# Nanobody variants against a bacterial TetR family regulator

The target was a bacterial TetR family transcriptional regulator.

Target sequence: MGETRAAASAASKPARARNRRGEGGRLREDIIAAAVELLDETGDERAITLRSVARRVGIAAPSIYPHFPDQPAIMLAVVRREFAELERMLLSAVERAGDDPRERLFAICDTYLAFAQSHPERYRTMFGGLWMPNLGDSSLTETDLSTLGSETMGVLVDALGACVAAGQAASTDPFADAVALWLGLHGLAHQRAVTRAFPWPDDIADRVITALAHLNDA

Starting nanobody, numbered sequentially along the chain: QVQLQESGGGLVQAGGSLRLSCTTSGFTFSNYDYSWFRQAPGEEREFVGVITAIRGNTTYADSVKGRFTISRDNAKNTFYLQMNSLKTEDTAVYYCAAFLFNMALMQVTQYWGQGTQVTVSS

Here is the predicted structure of the unmutated complex.
């Protein structure tokens, strides 16, 4: 008994059709991508609604609910994607910086600041908390929110730890100092965006990084 | 209910070895960075080492590098400090800690154990 009829019909049907079977993951990604496009176009997370996202994707709004129960769930997915992209950019900067832990740390910090400068709307959405509802008013839990940016922070913690291991930093608590360093970078990124007239010292980023990472003299 | 509990402390002669364990409960073990700290009487708490959540990289204070090793066992919700070639200067209360940083909310979650005494005699 030949198996030809099964191979022929199975192979041609899934590849050619808009088959809802097996496309749940793709629709979810299309919804997230549409939300990101809306955010990029408007600069405002309030423009992202179940209705507006459904219209952008070309689906009925109820088709969103199996993937995202409410608008805050969509926003969480968008913010997670933005942190994953930031992490990817930081890791790429590490790879380009070579093997010196000090140079890697500076590459991470400089890339972070460049991201904030180049993508101020995305940066504001990631850190402003404006998209977050009261937890009782949405599908989101504290657990859903508890790890936002943890992988991105992990890149910074690892880089500072490598500086300590190489004798390049005198940090006595690399986790706490990585958090402090990030707060310094965040403060600088935010203030540059809102205080355009201030004549920042040319080396302000280097001063922040050196002091908060406890870098030794080179 | 969150708990971190150290065990394995005690008295050991210089040059000897000890292994500390930290058993955790009440949170998702694999999401956290894990650290050991120590505090001698009259001194500030001193960082010993950390193992990171994402890539499992370890970092150690200069004073223990090459002698101490941190590891973890996700199946047992436990992480360890292996202490070799112990010196009298290593005498302290050792604390385990768990850290998670949420960049979006600017929140640090920190949990600390109660501490276990390590005494290194000459």
């Amino acid at each position: 008994m030949g198996e030809t009829r099964a191979a022929a019909s199975a192979a041609s049907k899934p590849a050619r059709a808009r088959n809802r079977r097996g496309e749940g993951g793709r629709l979810r990604e299309d919804i997230i991508a549409a939300a990101v496009e809306l955010l990029d176009e408007t600069g405002d997370e309030r423009a992202i609604t179940l209705r507006s996202v459904a219209r952008r994707v070309g689906i009925a709004a109820p088709s969103i609910y199996p993937h995202f129960p409410d608008q805050p769930a969509i926003m969480l997915a968008v913010v997670r994607r933005e942190f994953a992209e930031l992490e990817r950019m930081l890791l790429s900067a590490v790879e380009r910086a070579g093997d010196d832990p000090r140079e890697r740390l500076f590459a991470i910090c400089d890339t972070y600041l460049a991201f904030a400068q180049s993508h101020p709307e995305r940066y504001r959405t990631m850190f402003g908390g404006l998209w977050m509802p009261n937890l009782g008013d949405s599908s989101l839990t504290e657990t859903d929110l508890s790890t936002l940016g943890s992988e991105t922070m992990g890149v910074l913690v690892d880089a500072l730890g490598a500086c300590v291991a190489a004798g390049q930093a005198a940090s006595t608590d690399p986790f706490a100092d990585a958090v402090a360093l990030w707060l310094g970078l965040h403060g600088l990124a935010h203030q540059r965006a809102v205080t355009r007239a201030f004549p920042w010292p040319d080396d302000i980023a280097d001063r922040v990084i050196t002091a908060l990472a406890h870098l030794n003299d080179a | 209910q969150v708990q971190l509990q150290e065990s394995g402390g005690g008295l050991v002669q210089a040059g000897g070895s000890l292994r500390l364990s930290c058993t955790t409960s009440g949170f998702t073990f694999s999401n956290y960075d894990y650290s050991w700290f120590r505090q001698a009487p009259g001194e500030e708490r001193e960082f010993v080492g950390v193992i990171t959540a994402i890539r499992g990289n370890t970092t150690y204070a200069d004073s223990v590098k090459g002698r101490f090793t941190i590891s973890r066992d996700n199946a047992k919700n436990t992480f360890y400090l292996q202490m070799n070639s112990l010196k009298t200067e290593d005498t302290a209360v050792y604390y385990c800690a768990a850290f998670l940083f949420n960049m979006a909310l600017m929140q640090v979650t920190q949990y600390w154990g109660q501490g276990t005494q390590v005494t290194v005699s000459s």

All structures and changes in binding described here were predicted by computation, and none was measured.

## 1. p.Leu105Tyr

The mutation p.Leu105Tyr, in the nanobody's CDR3, was predicted to diminish binding relative to the starting design, which remained the running best. Leucine had rested against target Met132. Tyrosine kept that contact and also reached target Leu145, but binder Asn102 lost its packing against target Leu148. The larger ring may have gained its extra contact at the expense of the neighboring loop's fit.

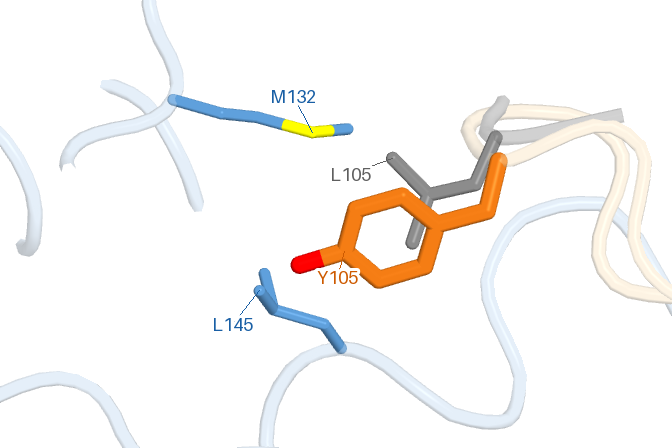
The p.Leu105Tyr site beside target Met132 and Leu145, with the old side chain in gray, the new one in orange and target residues in blue. Each close-up shows one of several predicted models, with close polar atoms joined by dashes; the text follows the consensus of the predictions, so the two can differ.

## 2. p.Ala104Asp

Changing the adjacent CDR3 residue with p.Ala104Asp was expected to reduce affinity greatly, and the variant was set aside. Alanine had sat against target Phe83 and Leu148, whereas the aspartate variant could not be placed reliably on the target. Burying a carboxylate among these hydrophobic side chains would probably strip it of water without supplying a polar partner.

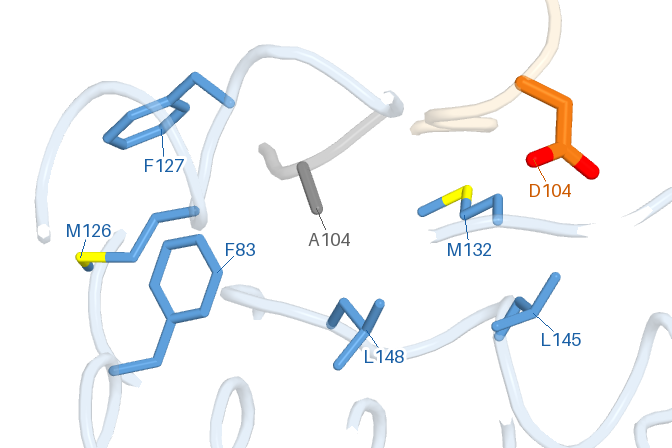
The p.Ala104Asp variant laid onto the earlier design's pose, near target Phe83, Phe127 and Leu148.

## 3. p.Phe99Met

The CDR3 mutation p.Phe99Met was predicted to boost binding substantially, and this variant became the running best. Both side chains packed against target Phe175, and binder Asn102 lost its contact with target Leu148, so the contacts alone did not explain the gain. One possibility is that flexible methionine settled against the target's ring more easily than a second rigid ring could.

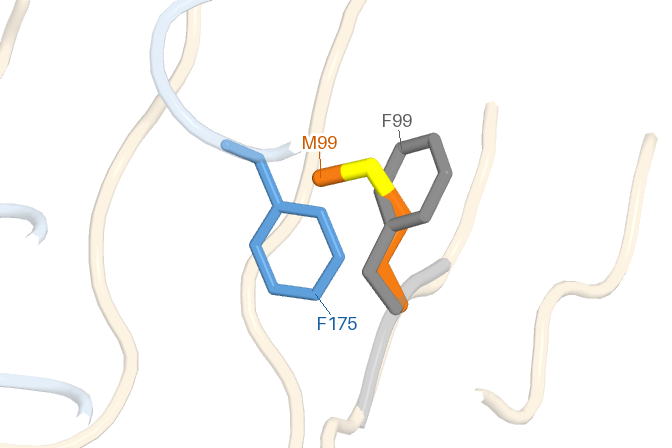
The p.Phe99Met site with target Phe175.

## 4. p.Met103Leu

With p.Met103Leu, also in CDR3, predicted binding diminished sharply, so methionine was retained. Met103 had occupied a largely hydrophobic pocket formed by target Phe83, Phe127, Gly149, Thr152, Met153 and Trp182, while its backbone hydrogen-bonded to that of target Leu148. Leucine preserved all these contacts, and binder Leu100 gained one with target Ser146. Since the pocket partners were unchanged, the penalty may have come from shape: branched leucine cannot follow the same path as slender methionine.

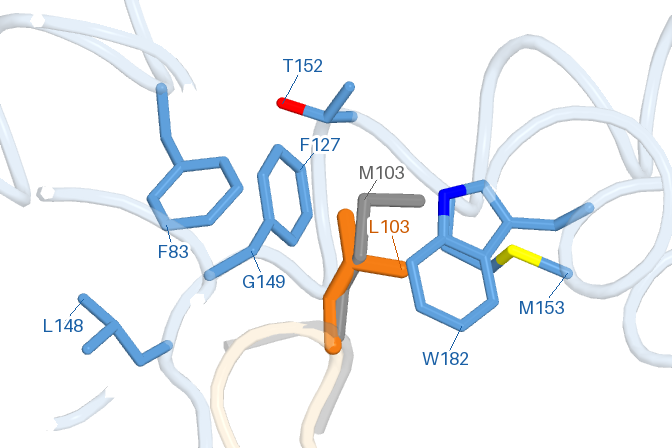
The p.Met103Leu site among target Phe83, Phe127, Met153 and Trp182.

## 5. p.Asn31Leu + p.Phe101Leu

Combining p.Asn31Leu + p.Phe101Leu, in CDR1 and CDR3 respectively, was expected to reduce affinity by a wide margin, and neither mutation was kept. Binder position 31 still touched target Thr147. At position 101, leucine retained phenylalanine's contacts with target Met153 and Trp182 but lost Phe175 and Val179. Binder Arg55 also lost its salt bridge to target Glu87, although some packing was gained elsewhere. These losses may have contributed, but the effect could not be assigned to either mutation alone.

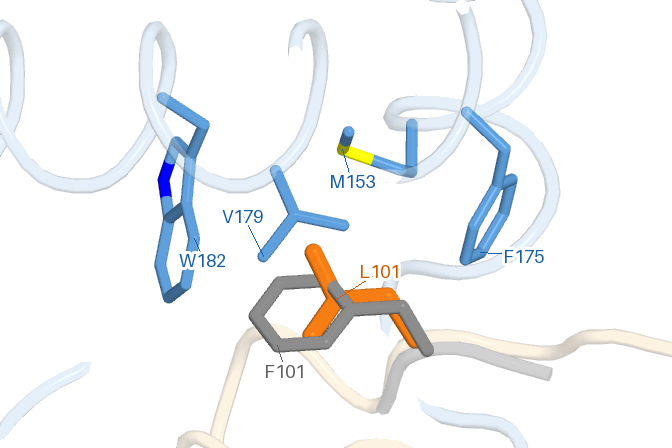
The p.Phe101Leu site with target Met153, Phe175, Val179 and Trp182.

## 6. p.Met99Trp

The mutation p.Met99Trp was predicted to diminish binding markedly, leaving the running best unchanged. Tryptophan lay against target Phe175, as methionine had. Nearby, binder Phe101 gained a backbone hydrogen bond to target Ser150 but lost contact with Phe175, and a backbone hydrogen bond between binder Ala104 and target Gly128 disappeared. The bulky indole appeared to shift the way the rest of CDR3 met the target.

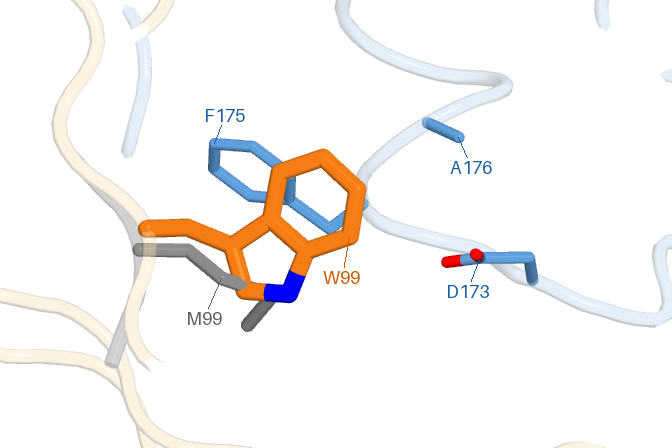
The p.Met99Trp site near target Asp173, Phe175 and Ala176.

## 7. p.Met99Val

A smaller residue at the same position, introduced by p.Met99Val, was expected to reduce affinity severely and was not adopted. Valine still touched target Phe175, and binder Leu100 reached target Ser146, but binder Met103 lost its contact with target Phe127. Taken with the aromatic variants, this suggested that hydrophobicity alone was insufficient at position 99, where length and flexibility also seemed to matter.

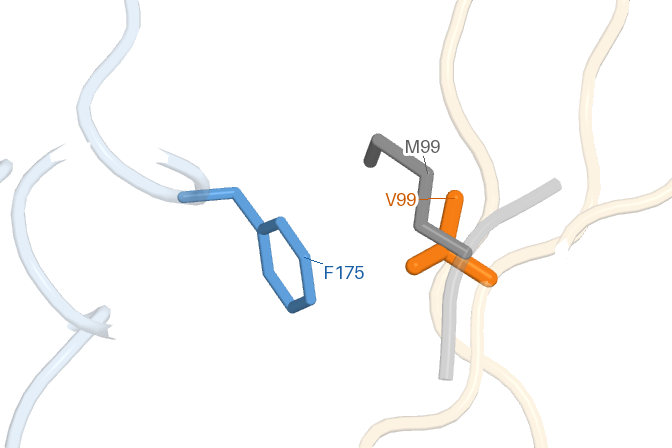
The p.Met99Val site beside target Phe175.

## 8. p.Phe101Pro

The CDR3 mutation p.Phe101Pro left predicted affinity essentially unchanged, and the running best kept phenylalanine. Proline maintained contact with target Met153 and Phe175 but gave up Val179 and Trp182. In exchange, it packed against target Ser150 and formed a backbone hydrogen bond to it, while binder Val108 reached Phe175. An aromatic ring was therefore dispensable here, perhaps because the new contacts and a stiffer loop compensated for its loss.

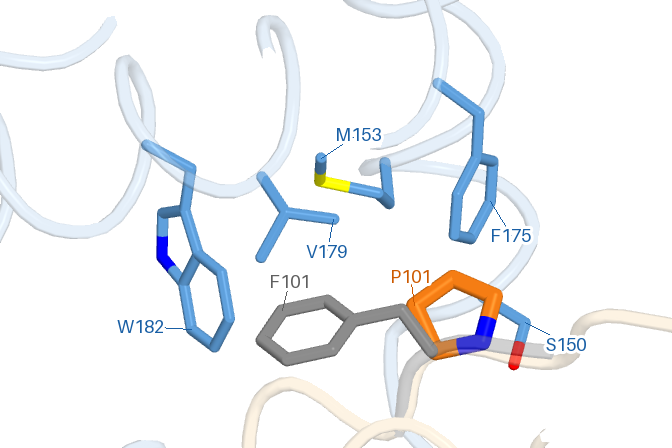
The p.Phe101Pro site with target Ser150, Met153, Phe175, Val179 and Trp182.

## 9. p.Thr52Ser

In CDR2, p.Thr52Ser was predicted to diminish binding, so threonine stayed. Thr52 had hydrogen-bonded to Asp158 on a target helix, but serine made only glancing contact with that residue. Both side chains carry a hydroxyl, which suggested that threonine's additional methyl group helped to hold it toward the carboxylate.

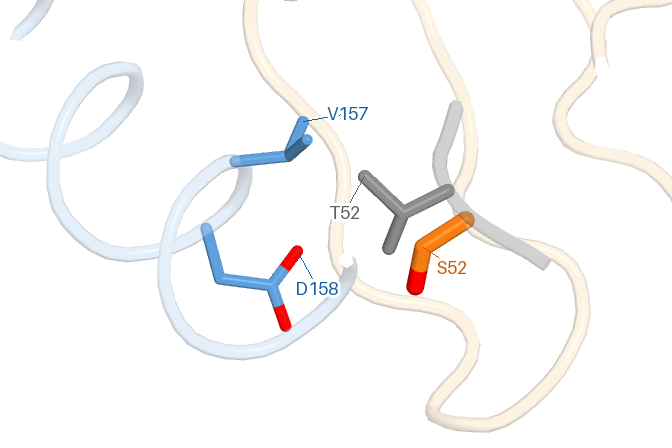
The p.Thr52Ser site next to target Val157 and Asp158.

## 10. p.Ile54Ala + p.Asn102Ser

The pair p.Ile54Ala + p.Asn102Ser, in CDR2 and CDR3, was expected to enhance affinity, and both mutations entered the running best. Isoleucine had packed against target Glu151, whereas alanine made no consistent contact in this variant. Asn102 had hydrogen-bonded to the backbone of target Leu145 and Ser146; serine bonded to that of Leu145 and Leu148 and packed against Ser146.

Elsewhere, binder Thr52 and Leu100 gained packing, while binder Phe101 lost target Phe175 and binder Ala104 lost its backbone bond to target Gly128. The smaller side chains may have let the loops settle differently, although this comparison did not separate their contributions.

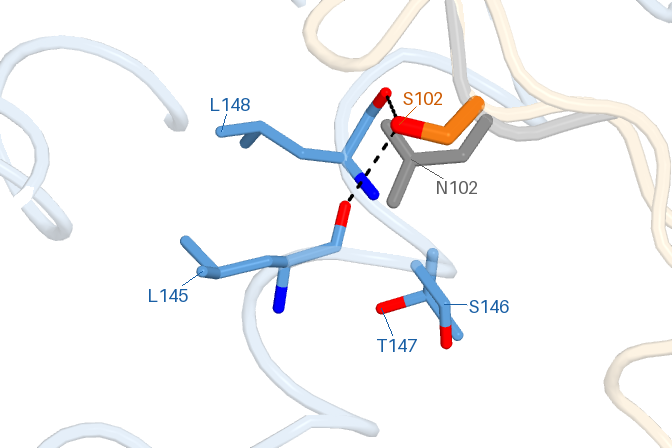
The p.Asn102Ser site alongside target Leu145, Ser146, Thr147 and Leu148.

## 11. p.Phe101His + p.Ser102Leu

Together, the CDR3 mutations p.Phe101His + p.Ser102Leu were predicted to diminish binding greatly, and both were discarded. No dependable bound arrangement emerged. In the running best, Phe101 had contacted target Met153, Val179 and Trp182, and Ser102 had hydrogen-bonded to the target backbone. Histidine brought polarity to a hydrophobic patch, while leucine replaced a small hydroxyl-bearing side chain with nonpolar bulk. Either change, or both, could have been responsible.

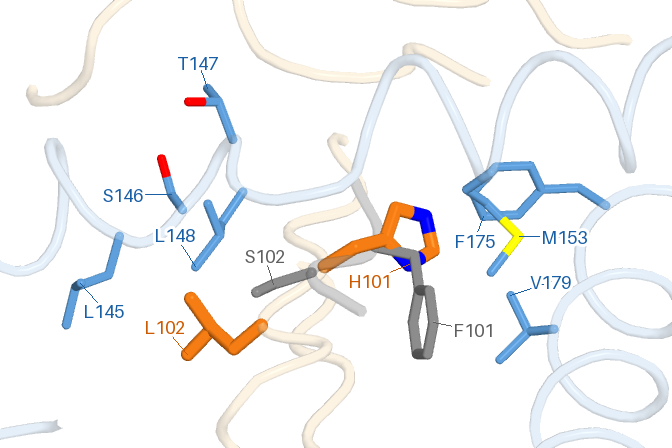
The p.Phe101His + p.Ser102Leu sites with target Leu145, Leu148, Met153, Phe175 and Val179.

## 12. p.Leu100Ile + p.Phe101Val

The CDR3 mutations p.Leu100Ile + p.Phe101Val were together predicted to boost binding, and both were carried forward. Where leucine had touched target Ser146, isoleucine packed against Thr147 and Ser150. Valine kept target Met153 and Trp182 and exchanged Val179 for Phe175. Binder Val108 also gained Phe175, although binder Ser102 lost its bond to the backbone of target Leu148. Adjacent beta-branched residues restrict a backbone's freedom and may have steadied the loop, but neither mutation was tested alone.

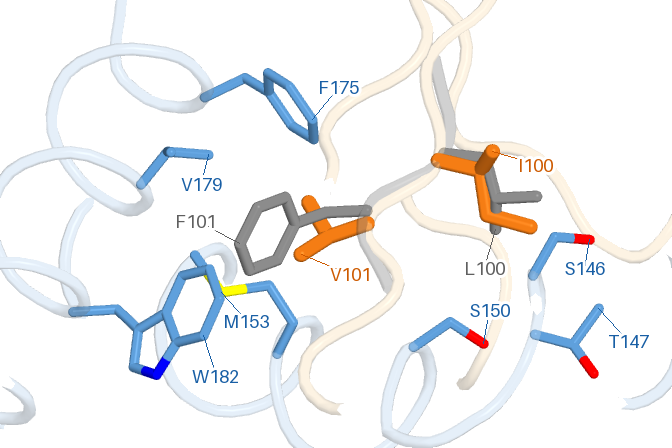
The p.Leu100Ile + p.Phe101Val sites with target Thr147, Ser150, Met153, Phe175 and Trp182.

## 13. p.Met99Arg

Little change in affinity was expected from p.Met99Arg, and methionine remained in the running best. Arginine preserved the packing against target Phe175 and added a salt bridge to target Asp173, while binder Thr52 lost contact with target Val157. Its long, flexible stem probably stood in for methionine. The salt bridge brought no evident net benefit, possibly because pairing the charges also cost them interactions with water.

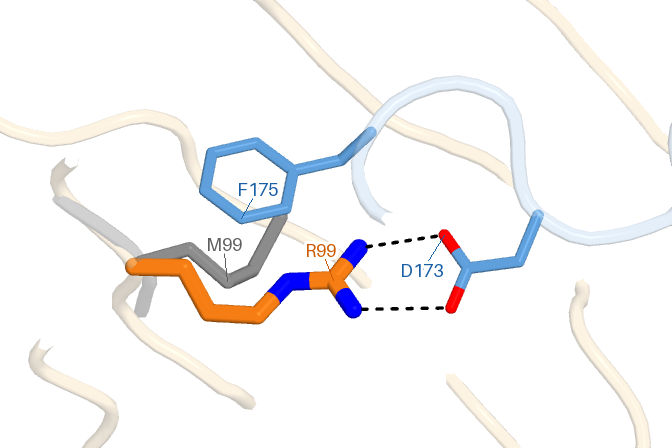
The p.Met99Arg site beside target Asp173 and Phe175.

## 14. p.Asn57His + p.Met103Trp

The variant p.Asn57His + p.Met103Trp, altered in CDR2 and CDR3, was expected to reduce affinity drastically and was dropped. Its position on the target could not be modelled with confidence. Asn57 had hydrogen-bonded to target Asp158, and Met103 had filled the pocket lined by target Phe83, Phe127 and Trp182. Crowding by tryptophan was a plausible cause, given that even leucine had fared poorly there, but histidine could also have contributed.

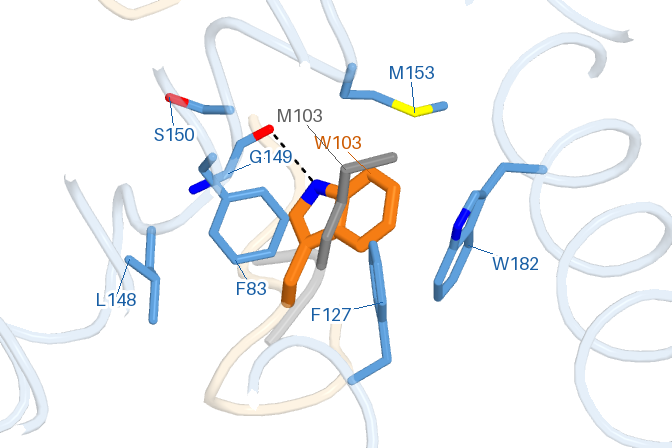
The p.Met103Trp site among target Phe83, Phe127, Met153 and Trp182.

## 15. p.Arg55Phe + p.Asn57His

Within CDR2, p.Arg55Phe + p.Asn57His was predicted to diminish binding, and the running best stood. Arg55 had formed salt bridges with target Glu87 and Asp158 and packed against Leu91. Phenylalanine touched target Leu91, Val155 and Asp158 but offered no charge. His57 likewise stayed against Asp158 without asparagine's hydrogen bond. Packing alone apparently could not replace the polar interactions at this acidic patch.

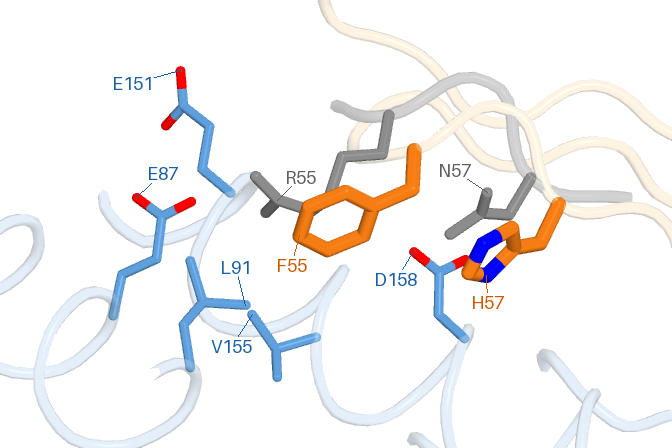
The p.Arg55Phe + p.Asn57His sites with target Glu87, Leu91, Val155 and Asp158.

## 16. p.Arg55Lys + p.Ile100Asn

Introducing p.Arg55Lys + p.Ile100Asn into CDR2 and CDR3 was expected to reduce affinity, so neither was retained. Despite its positive charge, lysine lost arginine's salt bridges and only grazed target Leu91, perhaps because it lacks the reach and breadth of the guanidinium group. Asparagine traded isoleucine's packing against target Thr147 and Ser150 for a hydrogen bond to the backbone of target Ser146. The cost could have arisen at either site.

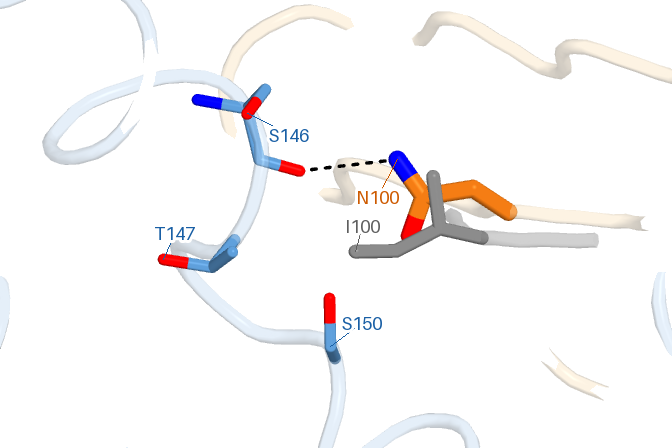
The p.Ile100Asn site near target Ser146, Thr147 and Ser150.

## 17. p.Ser102Asn

Restoring the original CDR3 residue with p.Ser102Asn left predicted binding about the same, and serine was kept. Both residues hydrogen-bonded to the backbone of target Leu145. Asparagine lacked serine's packing against target Ser146, binder Ala104 lost its backbone bond to target Leu148, and binder Leu105 lost contact with Leu145. The neutral result hinted that p.Ile54Ala had mattered more in variant 10, although the neighboring CDR3 residues had changed since then.

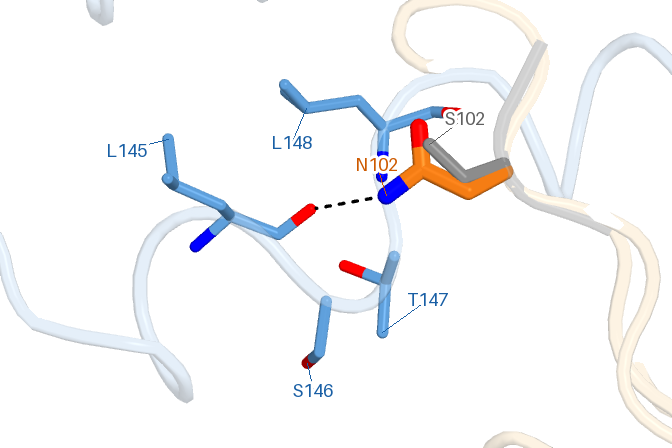
The p.Ser102Asn site alongside target Leu145, Ser146, Thr147 and Leu148.

## The final design and what the target favors

The best design overall was variant 12, which carried p.Ile54Ala + p.Phe99Met + p.Leu100Ile + p.Phe101Val + p.Asn102Ser. Together these mutations were expected to enhance affinity greatly over the start, and the interface was predicted with confidence.

Final sequence: QVQLQESGGGLVQAGGSLRLSCTTSGFTFSNYDYSWFRQAPGEEREFVGVITAARGNTTYADSVKGRFTISRDNAKNTFYLQMNSLKTEDTAVYYCAAMIVSMALMQVTQYWGQGTQVTVSS

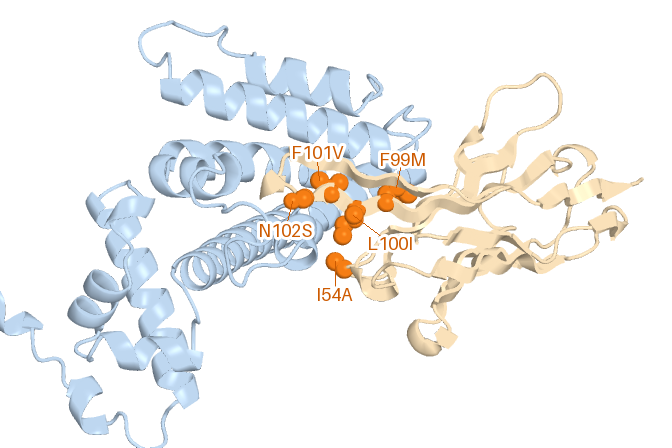
The whole final complex, with the target in pale blue, the nanobody in pale orange and side chains that differ from the start as orange spheres.

The predictions favored a mostly hydrophobic CDR3 with closely matched shapes. Binder Met103 suited the pocket around target Phe83, Phe127, Met153 and Trp182, with small, nonpolar Ala104 beside it. Binder position 99 favored a long, flexible side chain against target Phe175, either methionine or arginine. Ile100 and Val101 did well as a pair, and position 101 needed no aromatic ring. At position 102, serine or asparagine could supply a hydrogen bond to the target backbone.

In CDR2, the predictions favored polar partners for the target's acidic patch: binder Arg55 bridging target Glu87 and Asp158, with binder Thr52 and Asn57 hydrogen-bonding to Asp158. Binder positions 55 and 57 were changed only in paired mutations, so their individual importance was less certain.

The predictions argued against aromatic residues or valine at binder position 99, leucine and probably tryptophan at 103, aspartate at 104, tyrosine at 105, and CDR2 changes that gave up the polar bonds to target Glu87 and Asp158.